The target was a transcriptional regulator from Bacilli, possibly just one domain of it: MQGDGTLKKRYDYLDNEEQVLEKKVQEMQARLDFLRFKKWYYKTSVEAGTEAIHFTPGTNFVDPTTHDQYKEKLRETSDIHDLIDL

The binder was a nanobody, and it started out like this: QVQLVESGGGPVEAGGSLRLSCAASGRTSSNYVMAWFRQAPGKEREFLSVLLVSTGLSSIADSVKGRFTMSRDPAKITVYLQMNGLKPEDTAVYYCAARRVGYGYPASDPEKYDDWGQGTQVTVSS

In silico complex, binder last:
């Protein structure tokens, strides 16, 4: 007897597939967010004529606060493409 | 076109400090790069620092890092060069320069800056 006995099993399958898909969407959004940060980083470097505007003073490595600086500018921006596009 | 006026130069004893200012007038836009250069007698113009106005982020040339810092007034297009631990070798005319953004020109190339101030003299005595 198959009928209504399979309905919960079918629901549980779809519920699991929804959770898997949500996780994939979150992962792809995180990748897009990081790519957008990198676009801002290199856009501003091109504009200044040097990547060194992003370095910890006295060093050749990126300041640990650079991502936070990007996020601050992002909060002030109504169209992200004004911030990240050349 | 941006008009630039430097101020804050003058005589100072070795080990002292000065803060130079560069006030920009004319077009008021965040689409500018501002820089400090200096020129000692008989020498070529030396790049000191660059600031991207849109971000307020800056970089200082290796020859003066640890002693000089560049900053801006967020309320207006004014940039500063804070100079500490001054040495007789820092004696020069200090120039503010500006250019528009977006072309990938090296920050240190004085020929790529469109607007220049008249300069302010800094003289460091021993």
């Amino acid at each position: 007897m198959q009928g209504d006995g399979t309905l919960k099993k079918r629901y549980d399958y779809l519920d699991n597939e929804e959770q898997v898909l949500e996780k994939k969407v979150q992962e792809m959004q995180a990748r897009l967010d990081f790519l957008r940060f990198k676009k801002w980083y290199y856009k501003t470097s091109v504009e200044a004529g040097t990547e060194a505007i992003h370095f910890t003073p006295g060093t050749n490595f990126v300041d640990p606060t650079t991502h936070d600086q990007y996020k601050e500018k992002l909060r002030e921006t109504s169209d992200i493409h004004d911030l990240i596009d050349l | 076109q941006v008009q630039l006026v430097e101020s804050g130069g003058g005589p100072v004893e070795a080990g002292g400090s000065l803060r130079l200012s560069c006030a920009a007038s004319g077009r008021t836009s965040s689409n500018y790069v501002m820089a400090w250069f200096r020129q000692a007698p008989g020498k070529e113009r030396e790049f000191l620092s660059v600031l991207l106005v849109s971000t307020g982020l800056s970089s200082i040339a290796d020859s003066v890092k640890g002693r000089f810092t560049m900053s801006r007034d967020p309320a207006k297009i004014t940039v500063y060069l804070q100079m500490n631990g001054l040495k007789p070798e820092d004696t020069a005319v200090y120039y503010c320069a500006a250019r528009r953004v977006g072309y990938g020109y090296p920050a240190s190339d004085p020929e790529k800056y469109d607007d220049w101030g008249q300069g302010t003299q800094v003289t460091v005595s021993s």

We'll number residues sequentially along each chain, without an antibody scheme. Every structure and binding effect you'll hear about was computed rather than measured.

The site was a mix of helix and loop. From the binder's CDR2, L52 lay against target T44, E47 and A48, T55 against T44, L57 against W40, and S59 against A52 and I53, while S54 made a backbone hydrogen bond to target K73. From CDR3, R99 hydrogen-bonded to the backbone of target E47 and A48, V101 rested on E47, and A107 sat against G49 and T50, pairing its backbone with that of G49. Each design was built on the running best, initially this starting nanobody, and compared with it.

With S54T/A107L, binding was predicted to be poorer. The model could no longer place the binder reliably, so we have only the old contacts to go on. Both swaps added bulk at residues that made backbone hydrogen bonds, to target K73 and G49. Such bonds need a close approach, and either larger side chain may have interfered.

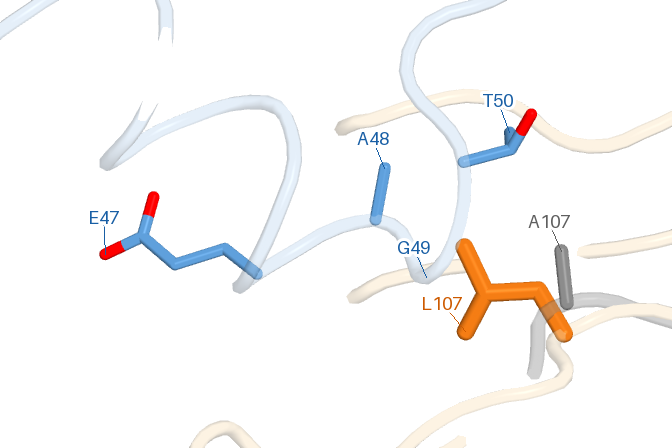
A107L, laid onto the earlier design's pose, beside target E47, A48, G49 and T50, with the old side chain gray, the new one orange and the target blue. Here and below, any dashes link polar atoms that lie close in one sampled model; only those that persist from model to model count as bonds in the text.

For S58G/A107H, the model reported severely impaired binding. Again the pose was uncertain. Binder S58 had only grazed target A52 and I53, but glycine could have loosened CDR2, and a histidine ring may not fit where A107 met the target loop. We can't separate the two.

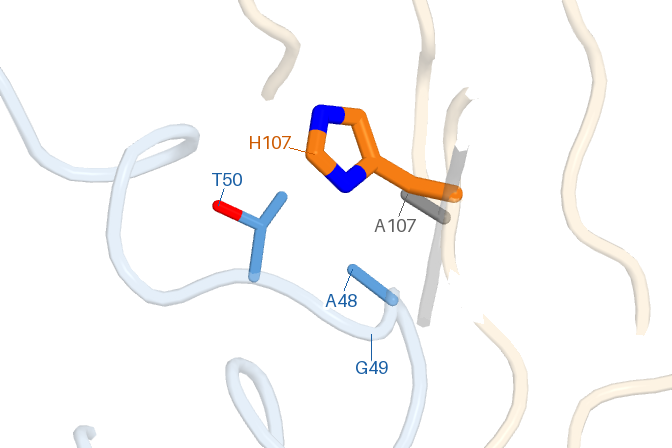
A107H beside target A48, G49 and T50.

For T55I, predicted binding held steady. Threonine had touched target T44, isoleucine also reached W40 and K73, and binder L57 picked up target Q69. So there was room for a larger hydrophobic group, but the added contact brought no clear gain.

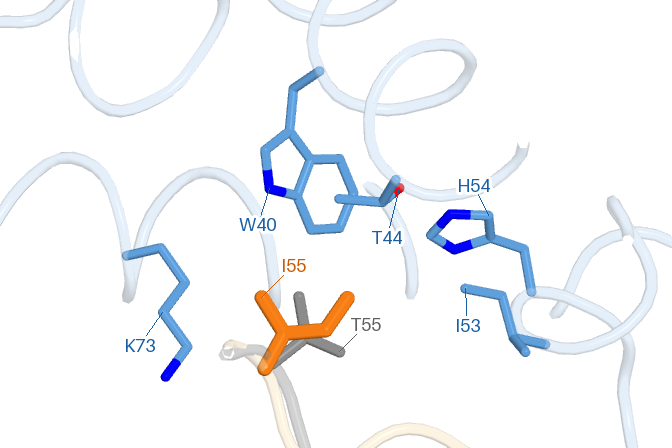
T55I among target W40, T44, I53, H54 and K73.

Applied to the running best, S59V disfavored binding in the model. Serine had fitted against target A52 and I53, whereas valine left no dependable pose. A hydrophobic side chain sounds suitable for those neighbors, but a branch so near the backbone may have taken too much space.

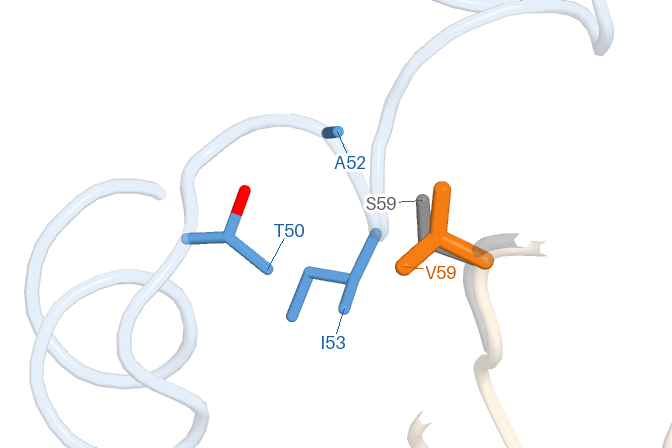
S59V beside target T50, A52 and I53.

Once T55V was introduced, the nanobody was predicted to bind neither more tightly nor more weakly. Valine is roughly threonine's shape, with a methyl for the hydroxyl. It traded target T44 for W40 and K73, while binder L57 gained I53 and Q69. The hydroxyl appeared dispensable.

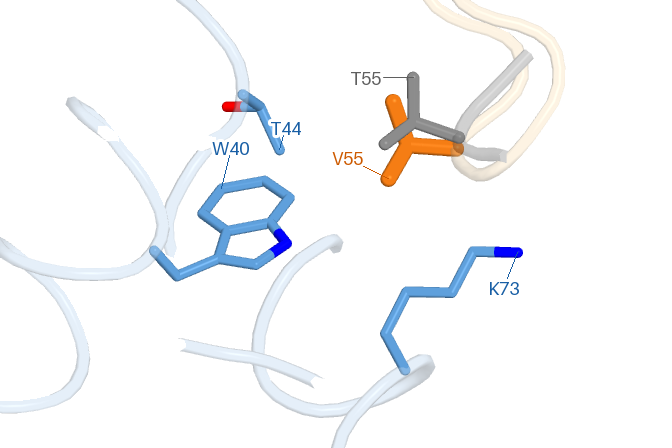
T55V with target W40, T44 and K73.

With S59E, binding was expected to be poorer. The model didn't settle on a pose. Glutamate would bring a longer, charged side chain up to nonpolar target A52 and I53, so both crowding and the cost of burying a charge are plausible explanations.

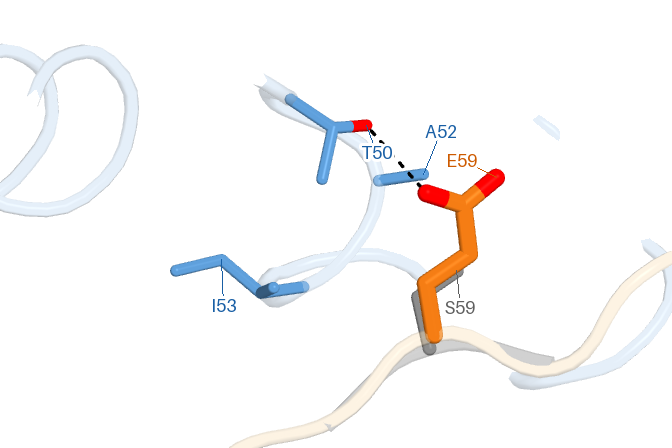
S59E beside target T50, A52 and I53.

The model's output for T55V/L57N was improved binding. Binder V55 lay against target W40 and T44. Position 57 gave up leucine's contact with W40, and asparagine instead nestled against I53, hydrogen-bonding to its backbone and to Q69. An amide can both donate and accept hydrogen bonds, which suits those partners. Since T55V alone had been neutral, L57N probably made the difference, at least alongside valine. This became the running best, with both swaps carried forward.

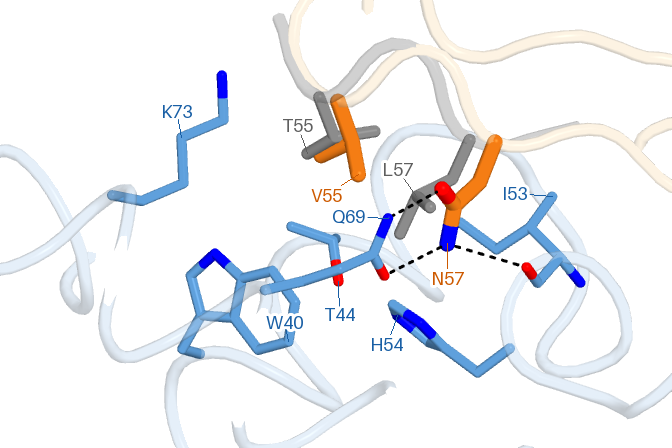
T55V/L57N among target W40, T44, I53, H54, Q69 and K73.

For Y103A/P106R, computed binding stayed about level. Binder Y103 had rested on target V46 and L86, and alanine merely brushed V46. Position 106 hardly met target G49 as either proline or arginine. Losing a whole aromatic ring at no evident cost suggests that this edge of CDR3 contributed little.

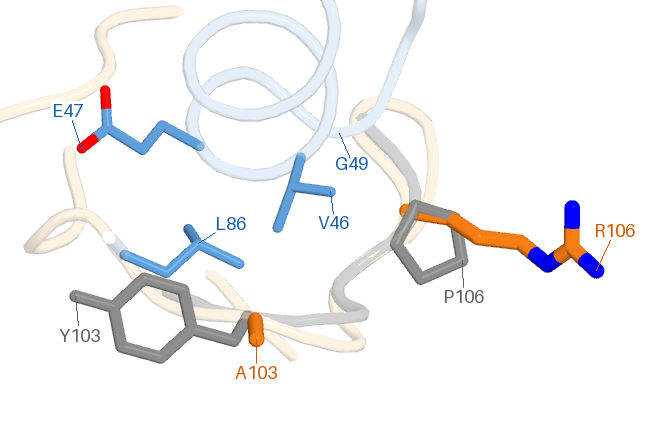
Y103A/P106R near target V46, E47, G49 and L86.

On the running best, N57L/A107T strongly disfavored predicted binding. No trustworthy pose emerged. Leucine could not make asparagine's side-chain hydrogen bonds to target I53 and Q69, and threonine put a branched group where alanine had sat close to G49 and T50. Either or both could have been responsible.

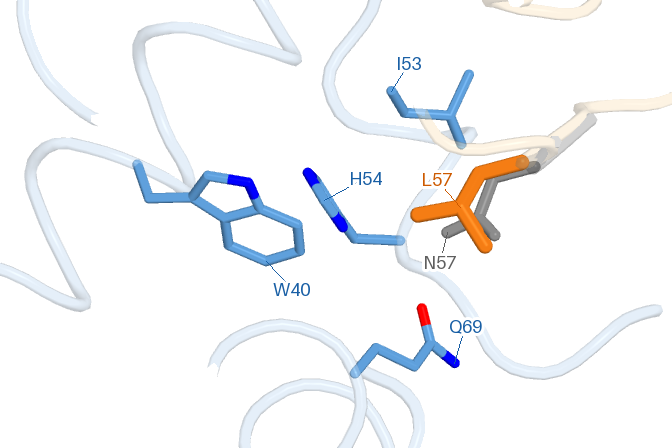
N57L with target W40, I53, H54 and Q69.

Once S59A was introduced, the nanobody became a tighter binder in the model. Alanine touched the same target residues as serine, A52 and I53. Think back to valine and glutamate here. Together, the results suggest a cramped, nonpolar spot, where a methyl fits and a hydroxyl is shielded from water for little return. S59A joined the running best.

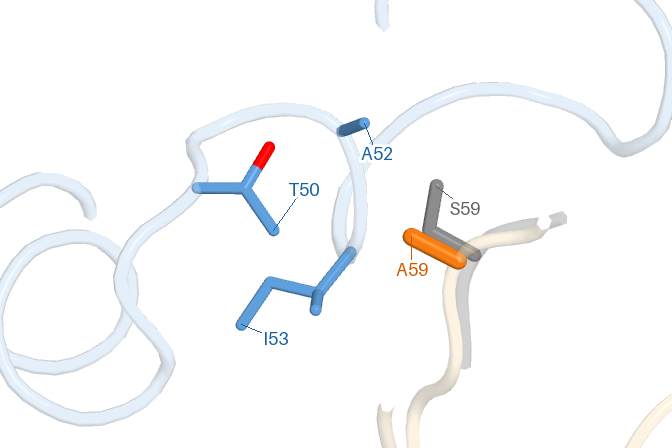
S59A beside target T50, A52 and I53.

With V101L/G104Y, the prediction was for poorer binding. Leucine rested on target E47 just as valine had, while tyrosine lost glycine's faint touch on V46 and found no lasting partner. The contacts don't explain much here, though replacing a glycine can restrict a loop's shape.

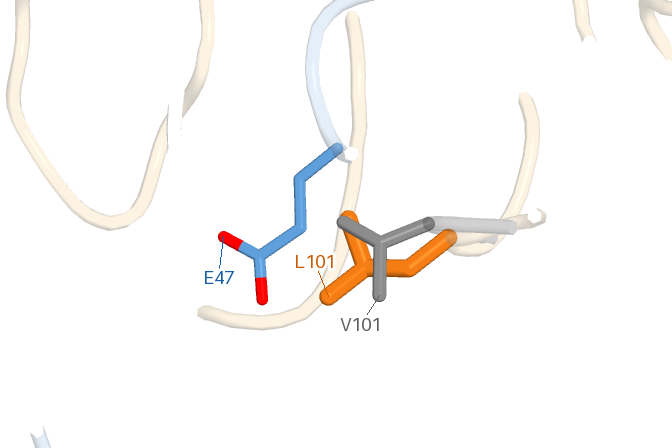
V101L beside target E47.

For R99L/G104L, the model returned heavily impaired binding. Binder L104 did gain a backbone-to-backbone hydrogen bond with target V46, along with contacts to A48 and G49. But L99 lost arginine's hydrogen bonds to the backbone of E47 and A48, and binder A107 slipped off T50. Arginine is well suited to the free carbonyls at the end of a helix, so its loss is a likely cause, although no design tested that alone.

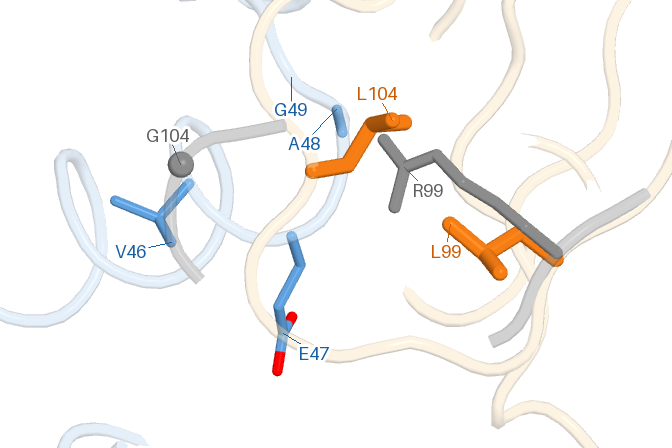
R99L/G104L near target V46, E47, A48 and G49, with the old binder laid onto the new pose.

For N57L/S58G, predicted binding was much lower. Leucine returned to target W40 and touched Q69, but the hydrogen bonds to I53 and Q69 were gone. Binder L52 also lost I53, while V55 gained K73. G58 skimmed A52 and I53 as serine had. This fits the idea that N57 anchored the loop, though glycine's flexibility may have added to the cost.

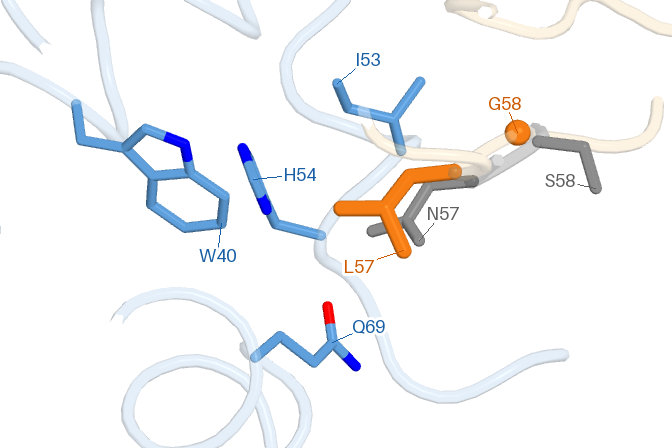
N57L/S58G with target W40, I53, H54 and Q69.

Applied to the running best, V33T/N57V strongly disfavored modelled binding. In CDR1, T33 turned a marginal contact into a hydrogen bond to target E47's backbone and a contact with A48. V57 still touched I53, but without asparagine's hydrogen bonds. Binder V55 lost T44, Y103 lost L86, and framework R72 came near the like-charged target K73. Hydrophobic contact at 57 seemed a poor substitute for the amide.

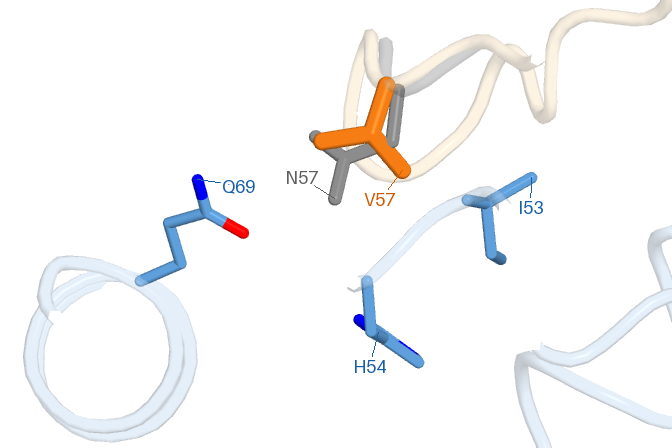
N57V beside target I53, H54 and Q69.

Once V50A/P106I was introduced, the nanobody became a weaker binder by prediction. Binder V50 had lightly touched target A48, T50 and I53, and alanine kept only I53. Position 106 stayed at the fringe of G49, and binder V33 settled onto A48. These small shifts don't account for the drop, which might reflect lost support within the nanobody itself.

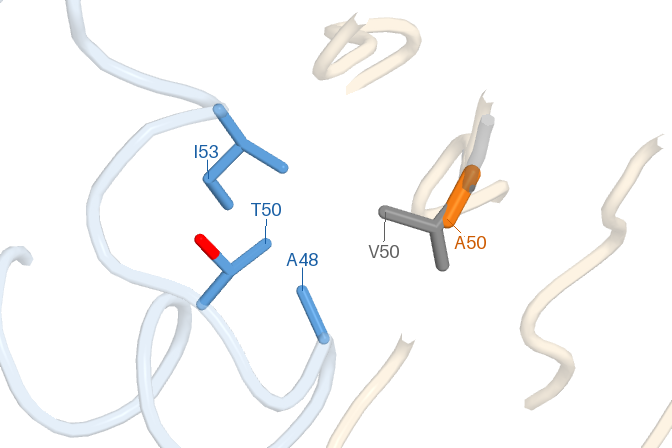
V50A near target A48, T50 and I53.

With Y103H/Y105L, binding was expected to be comparable. Histidine only grazed target V46, giving up tyrosine's fuller contact with V46 and L86. Position 105 remained at the margin of A48 and G49. Once more, this part of CDR3 appeared to manage without tyrosine.

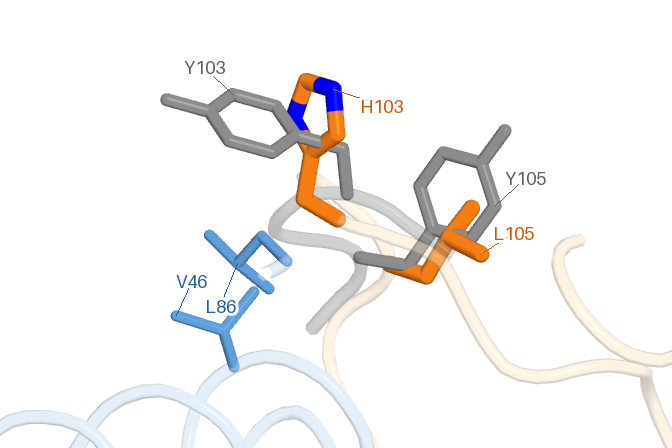
Y103H/Y105L near target V46 and L86.

The model's output for V55I/S58Y was improved binding. Binder I55 kept target W40 and T44, added K73, and made a backbone hydrogen bond to Q69. Y58 exchanged serine's slight contact with A52 and I53 for a place against target P57, and aromatic rings often stack well on proline. Isoleucine at 55 had been neutral earlier, which points toward tyrosine, but that was in a different CDR2, so neither swap gets sole credit. Both went into the running best.

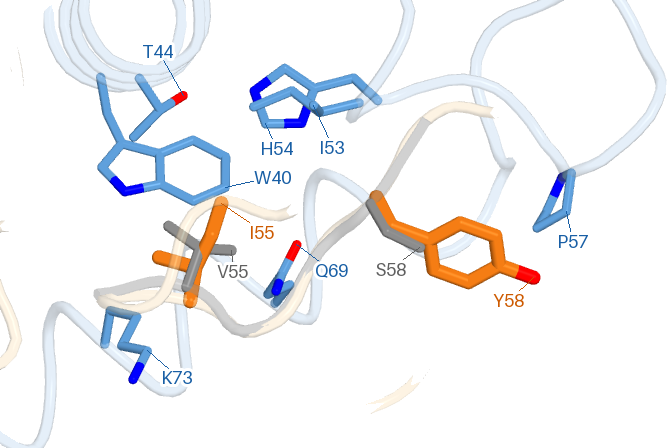
V55I/S58Y among target W40, T44, I53, H54, P57, Q69 and K73.

For I55L, computed binding was essentially unchanged. Leucine kept the contacts with target W40, T44 and K73 but lost the backbone hydrogen bond to Q69. That bond, and the exact branching of the side chain, apparently mattered little. Isoleucine stayed.

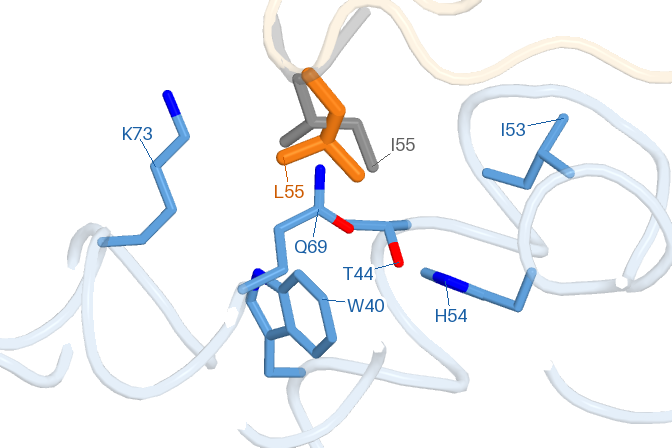
I55L among target W40, T44, I53, H54, Q69 and K73.

On the running best, Y58L/V101P disfavored predicted binding. Binder L58 left target P57 and only brushed A52 and I53. P101 still rested on E47, while binder L52 lost A48. That is consistent with a useful tyrosine-proline contact, although the new proline could also have strained CDR3.

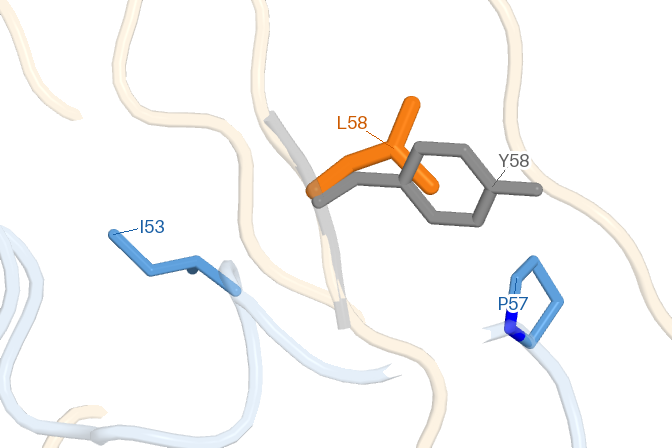
Y58L near target I53 and P57.

So the best design overall carried T55I/L57N/S58Y/S59A, all in CDR2. It was predicted to bind far better than the starting nanobody, with moderate confidence in the modelled interface.

Here is its sequence: QVQLVESGGGPVEAGGSLRLSCAASGRTSSNYVMAWFRQAPGKEREFLSVLLVSIGNYAIADSVKGRFTMSRDPAKITVYLQMNGLKPEDTAVYYCAARRVGYGYPASDPEKYDDWGQGTQVTVSS

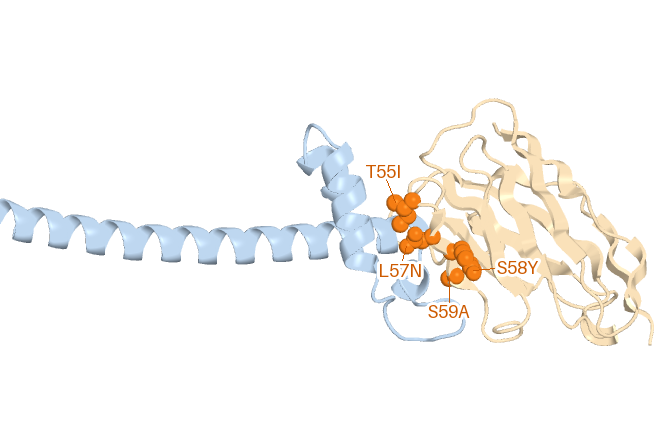
The whole final complex, with the target pale blue, the binder pale orange and the side chains that differ from the start as orange spheres.

What does this target want from a binder? In CDR2, the predictions favor asparagine at 57, hydrogen-bonding to target Q69 and the I53 backbone, and a small nonpolar alanine at 59 against A52 and I53. They probably favor an aromatic ring at 58 against target P57. Position 55 is more forgiving, with isoleucine or leucine covering target W40, T44 and K73. Around these, the best model retained binder L52 against target T44, E47, A48 and I53, S54 bonded to K73, and framework K65 against G58 and T59.

In CDR3, the predictions favor keeping R99 on the backbone of target E47 and A48, V101 against E47, and little A107 against G49 and T50, though these were only ever changed in paired swaps. Positions 103 and 105 look tolerant. The models argue against hydrophobic replacements for N57 and against branching or charge at 59 and, less certainly, against glycine at 58 and extra bulk at 104 or 107.